Target, a DUF6968 domain-containing protein from a Chromatiales bacterium: MDVPIAKSEIIYCSTDGEELATVIQVGQLRQQDEQRWACDVEIPGVERKRTIHGDDSLHALILAMGFLADRLEYLVTTGASVLSPDTREPAPISKIVPRL

Starting binder, a nanobody: QVQLQESGGGLVQAGGSLRLSCAASGNIDPAASRGWYRQAPGKEREFVAGITWKGITEYADSVKGRFTISRDNAKNTVYLQMNSLKPEDTAVYYCAVSDLSGSWSPSNAEYWGQGTQVTVSS

Folding the sequences together gives this model.
């Protein structure tokens, strides 16, 4: 991702017990055509870059945030952990990526 | 890598019921969402019903209370029970899979079935 508009640093602990210092990234909003906007999201080493589409730039951003929240909740449900890099304590997904 | 096949469409009188099935072959991402969409001639493809990995369901306003989405994970199949059918429900119905859970826009679906025709006569 070239220049994110927002990011949040995390420590991702996989189900195998490996820790990864990484970052949740939200990309710039871009118009794909007259009727579609796109927002990229990525978590290097955890979630490949995904392109989320919406009817306008706000809609694309809202859906991208929803995807991030849902994906992180899924990963935690399978046994992974997301830690705050400052305290190294588990961070609730709703504190990192609140559902809008 | 994932193939979807709809079945169960047909001709039915208004007020009737149909049950659509969507069998999937291949490995669907466990975090993926499953959905039903429809397209009437000359119209855009629209969301009908969806079910997330958590089993949370969502419906278009036009079908709430009449349609029910369900799934059978052992058979890798989702269903759409359509009750109280109206002529405006006439469309080709498509099932879809999206890794982008919680996004019901047709633009965010990754895999599509070929569609099954539903025709509701008055």
């Amino acid at each position: 991702m070239d220049v994110p508009i927002a990011k949040s640093e995390i420590i991702y602990c996989s189900t195998d017990g490996e820790e990864l210092a990484t970052v949740i990234q939200v990309g710039q909003l871009r118009q794909q055509d007259e009727q579609r906007w796109a927002c990229d999201v990525e978590i290097p080493g955890v979630e490949r870059k995904r392109t989320i589409h919406g009817d306008d730039s706000l809609h694309a951003l809202i859906l991208a945030m929803g995807f991030l929240a849902d994906r992180l909740e899924y990963l935690v449900t399978t046994g992974a952990s997301v830690l705050s890099p400052d305290t190294r304590e588990p961070a609730p997904i709703s504190k990192i990526v609140p559902r809008l | 890598q994932v193939q979807l096949q709809e079945s169960g469409g047909g001709l039915v009188q208004a007020g009737g019921s149909l049950r659509l099935s969507c069998a999937a072959s291949g490995n669907i991402d466990p975090a993926a969402s499953r959905g039903w969409y429809r397209q009437a001639p000359g119209k855009e493809r629209e969301f009908v019903a969806g079910i997330t990995w958590k089993g949370i369901t969502e419906y278009a306003d036009s079908v709430k209370g009449r349609f029910t989405i369900s799934r059978d994970n052992a058979k890798n199949t989702v269903y759409l029970q359509m009750n109280s059918l109206k002529p405006e429900d006439t469309a080709v119905y498509y099932c879809a899979v999206s890794d982008l859970s919680g996004s019901w826009s047709p633009s965010n679906a990754e895999y599509w079935g070929q569609g099954t025709q539903v025709t509701v006569s008055s």

The site on the target spans helical residues (H59, L63, F67, D70, R71, E73, Y74), strand residues (R36, R50 to H53) and loop residues (E47, R48, R99). Numbering is sequential along each chain, not by an antibody scheme. All structures and outcomes here are model predictions, and experiments might show otherwise.

Each mutant is made from the best binder so far, the incumbent, and compared with it. The starting nanobody is the first incumbent.

## Mutant 1

Is P30→F in CDR1, together with W53→Q in CDR2, predicted to favour binding? No, it is strongly unfavourable. In the incumbent, P30 rests on target Y74, while W53 hydrogen-bonds to target D70 and lies against D70, E73, Y74 and T77. The mutant cannot be placed reliably on the target, and either mutation could be responsible.

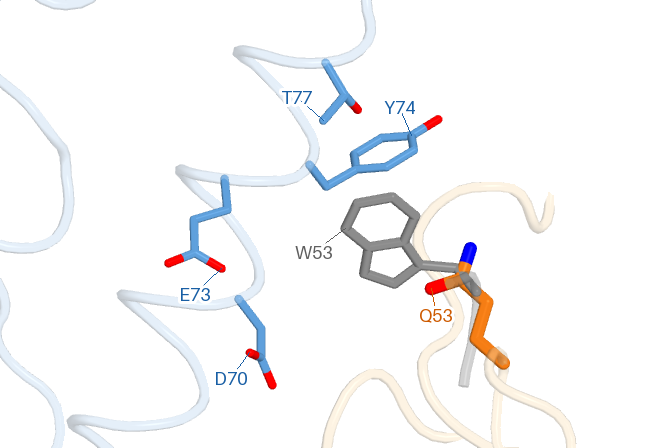
W53→Q beside target D70, E73, Y74 and T77, with the old side chain gray, the new one orange and the target's residues blue. Dashes in these pictures mark polar contacts in a single prediction; some don't hold up in repeat predictions, and the text doesn't count them.

## Mutant 2

Is the variant with A31→L in CDR1 and G102→I in CDR3 predicted to be the better binder? No, it is predicted worse. L31 extends alanine's contact with target Y74 to D70 and R71, and I102 meets target L63, G66 and F67, where glycine only grazed L63. However, binder W53 loses its hydrogen bond to target D70, and binder D99 its backbone bond to target R71. The added bulk may displace these neighbours.

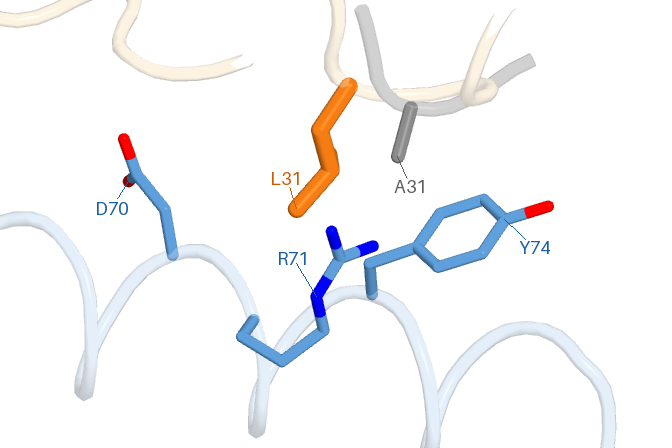
A31→L beside target D70, R71 and Y74.

## Mutant 3

Is N108→Y in CDR3 expected to weaken binding? Yes, greatly. N108 sits against target H53 and hydrogen-bonds to both its side chain and its backbone. With tyrosine, no dependable binding arrangement emerges, perhaps because the large ring cannot reproduce the small amide's bonds.

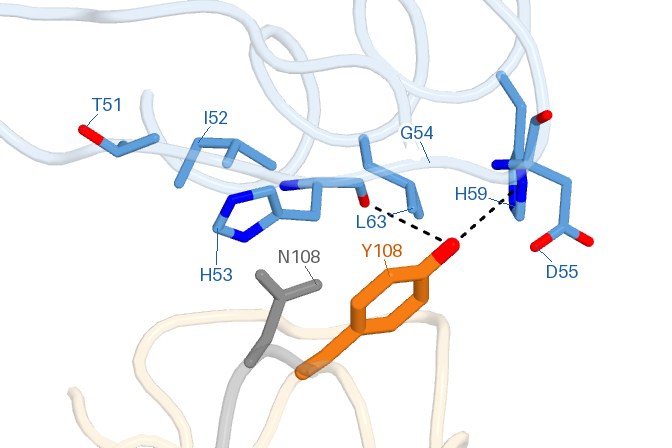
N108→Y beside target T51 to D55, H59 and L63.

## Mutant 4

Is W53→F a predicted gain in affinity? No, computed affinity falls sharply. Phenylalanine remains aromatic, but it is smaller and has no ring NH to donate to target D70. The mutant's position on the target becomes uncertain, suggesting that aromatic character alone is insufficient.

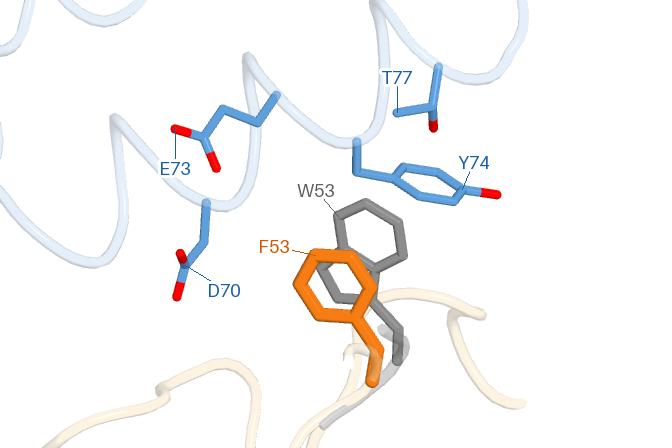
W53→F beside target D70, E73, Y74 and T77.

## Mutant 5

Does A31→I leave predicted binding better or worse? Much better. Alanine reached only target Y74, whereas isoleucine fits against F67, D70, R71 and Y74. Filling this space between two aromatic rings apparently outweighs some losses: binder D99 gives up its packing on target R50 and its backbone bond to R71, and binder L100 leaves target F67. The new incumbent carries I31.

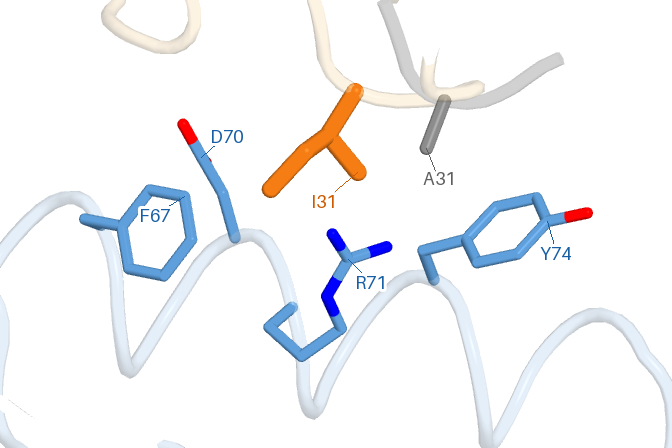
A31→I beside target F67, D70, R71 and Y74.

## Mutant 6

Is I31→P a favourable change in the model? No, it is very unfavourable. Proline keeps target D70, R71 and Y74 but misses F67, and binder W53 loses its bond to target D70 and its contact with E73. New backbone bonds, from binder P30 to target R71 and binder S107 to target H53, do not compensate. Proline may be too short or may distort the loop.

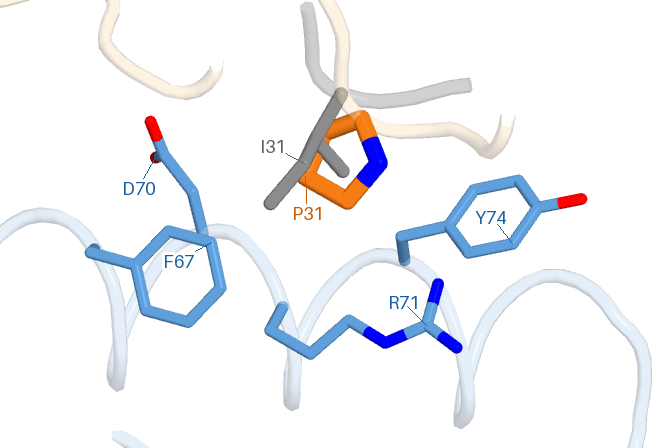
I31→P beside target F67, D70, R71 and Y74.

## Mutant 7

Is the P30→V variant predicted to bind better? No, far worse. Both side chains lie on target Y74, so the contacts offer no explanation. One possibility is that proline's restricted backbone holds CDR1 in a useful shape.

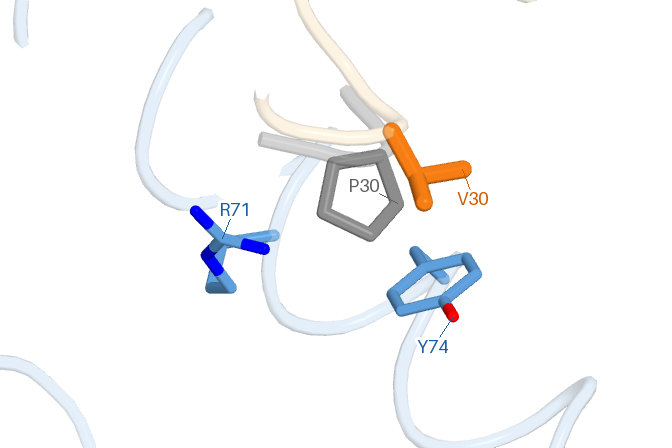
P30→V beside target R71 and Y74.

## Mutant 8

Are D99→L and N108→Q, both in CDR3, expected to make binding worse? No, it stays about equal. Position 99 trades a salt bridge with target R50 for hydrophobic contact with F67. Q108 hydrogen-bonds to the backbone of target H53, whereas N108 only brushes H53 and L63 in this incumbent. Gains and losses may cancel, and neither mutation is kept.

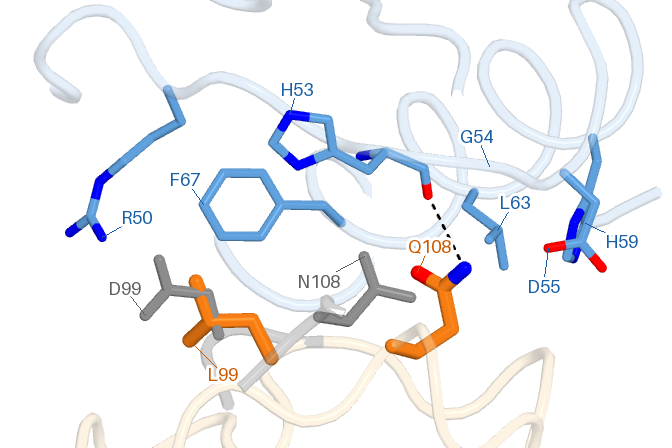
D99→L and N108→Q near target R50, H53 to D55, H59, L63 and F67.

## Mutant 9

Does P30→Y raise predicted affinity? No, it lowers it greatly. Tyrosine touches target R71 as well as Y74, and binder W53 and L100 pick up target T77 and F67, respectively. Yet binder I31 loses target F67 and D70, and binder D29 loses a salt bridge to target R50. The larger ring seems to shift CDR1.

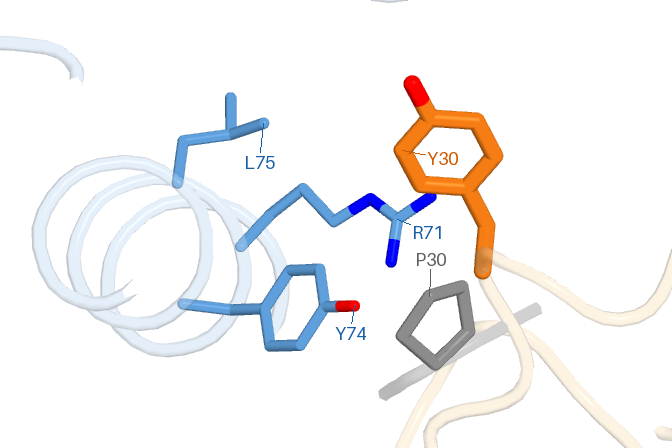
P30→Y beside target R71, Y74 and L75.

## Mutant 10

Is modelled binding better or worse with D99→P? Better. Proline gives up the salt bridge to target R50 and settles against F67. Binder L100 also regains target F67, while binder E110 forms salt bridges with target R48 and R50. Leucine at 99 reached F67 too, so proline may additionally help by shaping CDR3. P99 joins I31 in the incumbent.

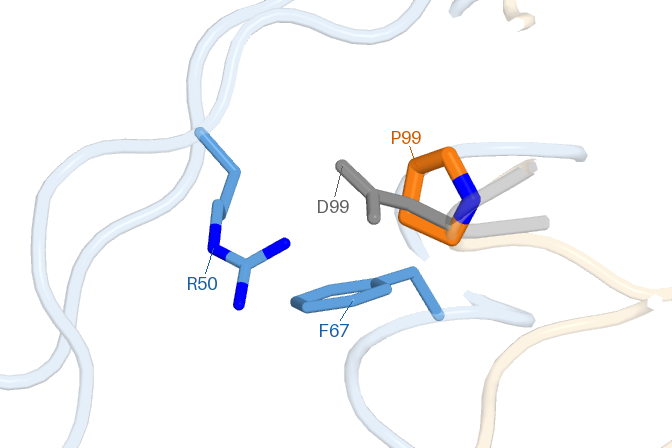
D99→P beside target R50 and F67.

## Mutant 11

Is A32→D in CDR1, with S98→G in CDR3, predicted to be favourable? Yes, it is. Neither original residue touches the target consistently. D32 now forms a salt bridge with target R50, which G98 just grazes. Binder P99 gains target I52, although binder L100 leaves I52, L63 and F67, and binder D29 approaches the similarly charged target E47. The new charge pair plausibly helps, but this mutant cannot divide the credit. Both mutations are carried forward.

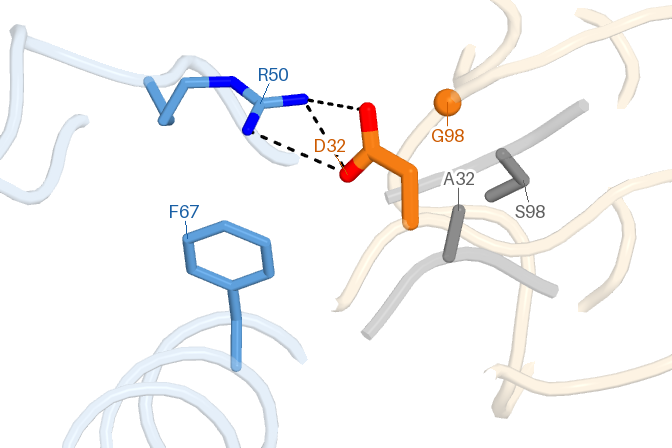
A32→D and S98→G near target R50 and F67.

## Mutant 12

Is the G98→S variant the better binder in the model? No, it is far worse. Restoring serine removes the faint contact with target R50, while binder L100 returns to target I52, L63 and F67. Since D32 is still present, glycine itself matters, perhaps by leaving room or permitting a particular backbone shape.

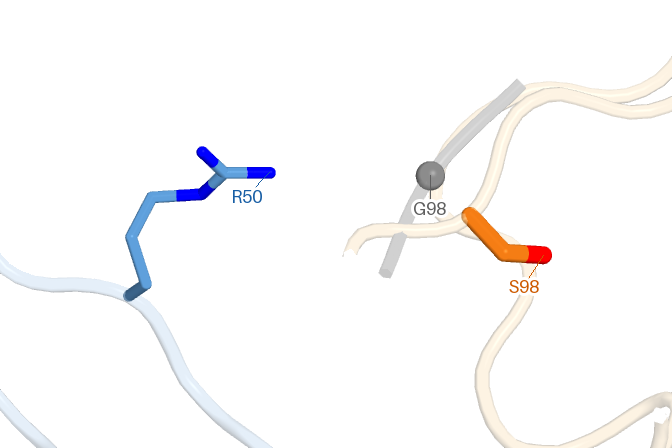
G98→S near target R50.

## Mutant 13

Is G98→K predicted to bind worse? Yes, much worse. Lysine finds no lasting target partner. Binder P99 loses target F67 and binder S107 loses target H53, while binder L100 and S101 move onto target D70 and L63, respectively. As with serine, adding a side chain appears to rearrange CDR3.

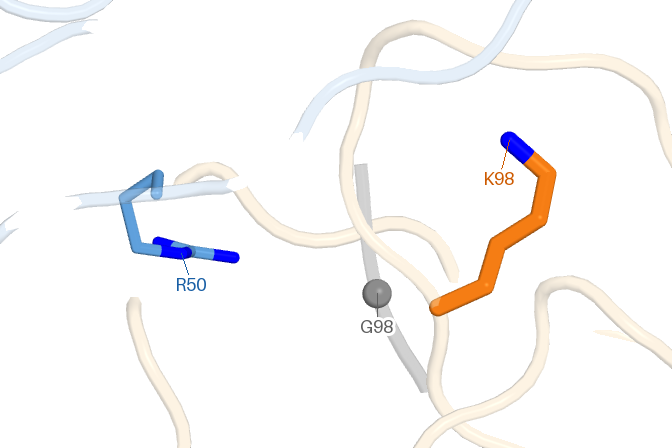
G98→K near target R50.

## Mutant 14

Does W53→D bring a gain in computed affinity? No, it reduces it. Tryptophan's hydrogen bond to target D70 and its packing on D70, E73 and Y74 all disappear, as does binder K54's salt bridge with target E73. A short, negative side chain is probably a poor match for this acidic stretch of helix.

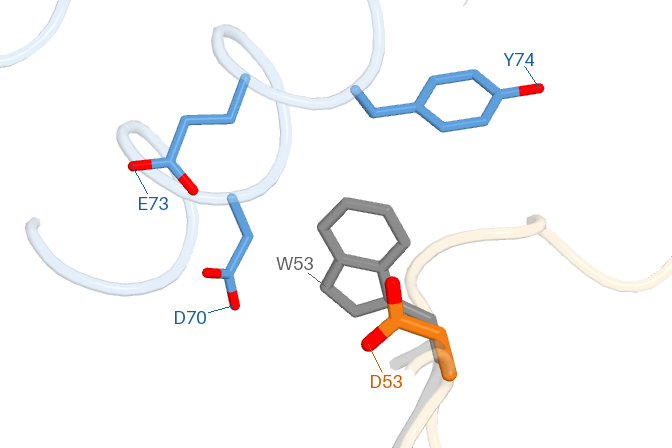
W53→D beside target D70, E73 and Y74.

## Mutant 15

Does P30→D make predicted binding better or worse? Worse. Aspartate stays against target Y74 and even adds a hydrogen bond to it, so the contacts do not account for the decline. Valine, tyrosine and aspartate all falling short fits a role for proline in loop shape.

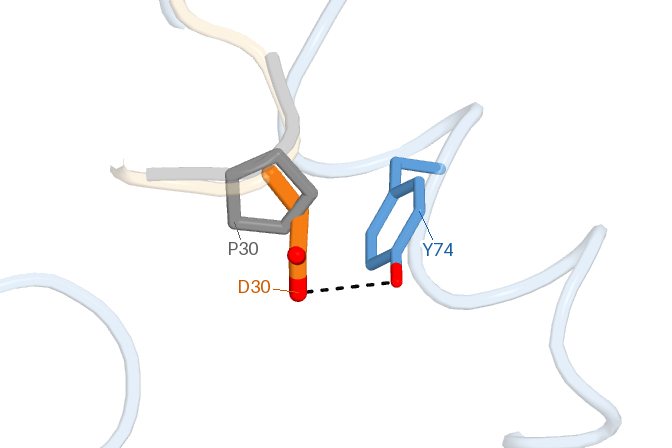
P30→D beside target Y74.

## Mutant 16

Is I31→L, with S103→A in CDR3, expected to favour binding? No, it is strongly unfavourable. Leucine keeps target F67, D70 and R71 but loses Y74, and binder W53 no longer packs against target D70. Position 103 touches target L63 either way. The contact changes suggest a poorer fit at 31, though the loss of serine's hydroxyl may contribute.

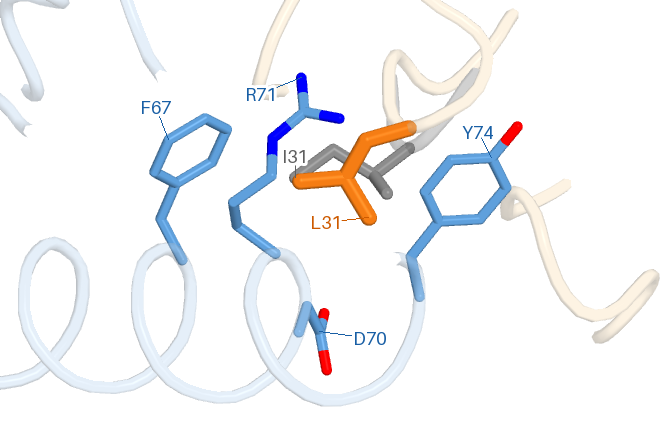
I31→L beside target F67, D70, R71 and Y74.

## Mutant 17

Is the I31→Y variant predicted to be the stronger binder? No, it is comparable. Tyrosine covers target F67, D70, R71 and Y74, as isoleucine does, and adds a hydrogen bond to D70. Binder W53 gains target T77, but binder P30 loses target Y74 and binder D29 its salt bridge to target R50. The exchange looks even, and I31 stays.

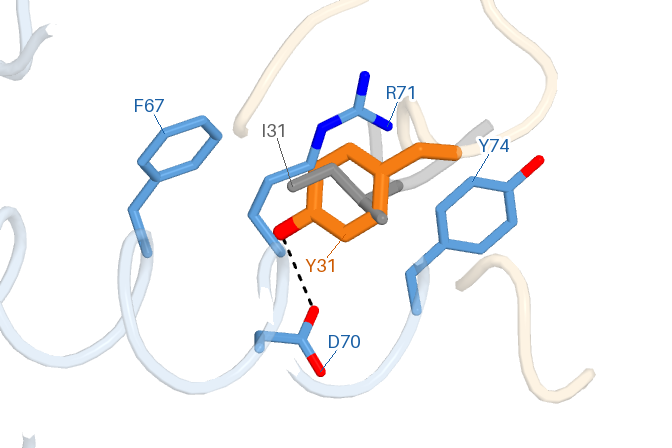
I31→Y beside target F67, D70, R71 and Y74.

## Mutant 18

Is S107→T in CDR3 expected to bind worse? No, about equally well. Serine lies against target H53 and makes a backbone hydrogen bond with it, while threonine leans on target R36 instead. This position seems to tolerate either partner, and the incumbent keeps S107.

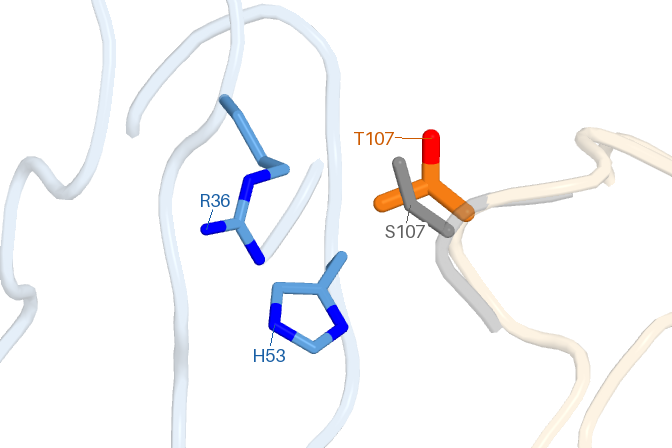
S107→T beside target R36 and H53.

## Mutant 19

Does D32→G, with E110→K in CDR3, improve predicted affinity? No, it reduces it greatly. Glycine forfeits D32's salt bridge with target R50, and lysine replaces E110's bridges to target R48 and R50 with a nearby positive charge. Lost attraction and added repulsion probably both count, although their shares cannot be separated.

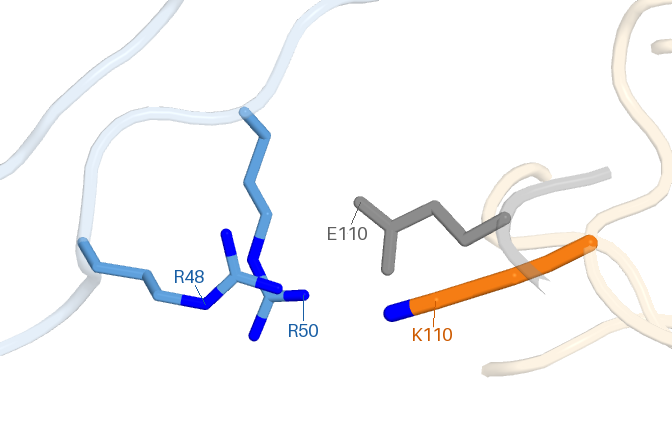
E110→K beside target R48 and R50.

## The resulting binder

The best design overall is mutant 11, carrying A31→I, A32→D, S98→G and D99→P. It is predicted to bind far better than the starting nanobody, with a confidently modelled interface.

Its sequence: QVQLQESGGGLVQAGGSLRLSCAASGNIDPIDSRGWYRQAPGKEREFVAGITWKGITEYADSVKGRFTISRDNAKNTVYLQMNSLKPEDTAVYYCAVGPLSGSWSPSNAEYWGQGTQVTVSS

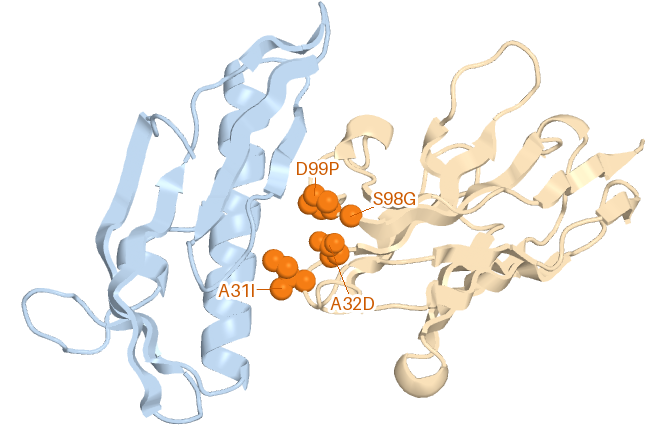
The whole final complex, with the target pale blue, the binder pale orange and the side chains that differ from the start as orange spheres.

## What this target wants

On the target's helical face, the predictions favour a binder side chain at 31 that spans F67, D70, R71 and Y74. Isoleucine does this and tyrosine does about as well, whereas alanine and proline fall short, and both leucine-containing mutants fare worse. Beside it, they favour proline at 30, against target Y74, and tryptophan at 53, which both covers the helix and bonds to target D70. Binder K54 pairs with target E73, though it is never varied.

Around target R48 and R50, the predictions favour acidic partners, supplied by binder D29, D32 and E110. In CDR3 they favour glycine at 98 and proline at 99, the latter against target I52 and F67. Near target H53, small polar residues appear to suit: serine or threonine at binder position 107, and an amide at 108.

The changes to avoid, according to these predictions, are replacing P30 or W53, adding a side chain at 98, putting tyrosine at 108, and stripping away or reversing the negative charge that faces the target's arginines.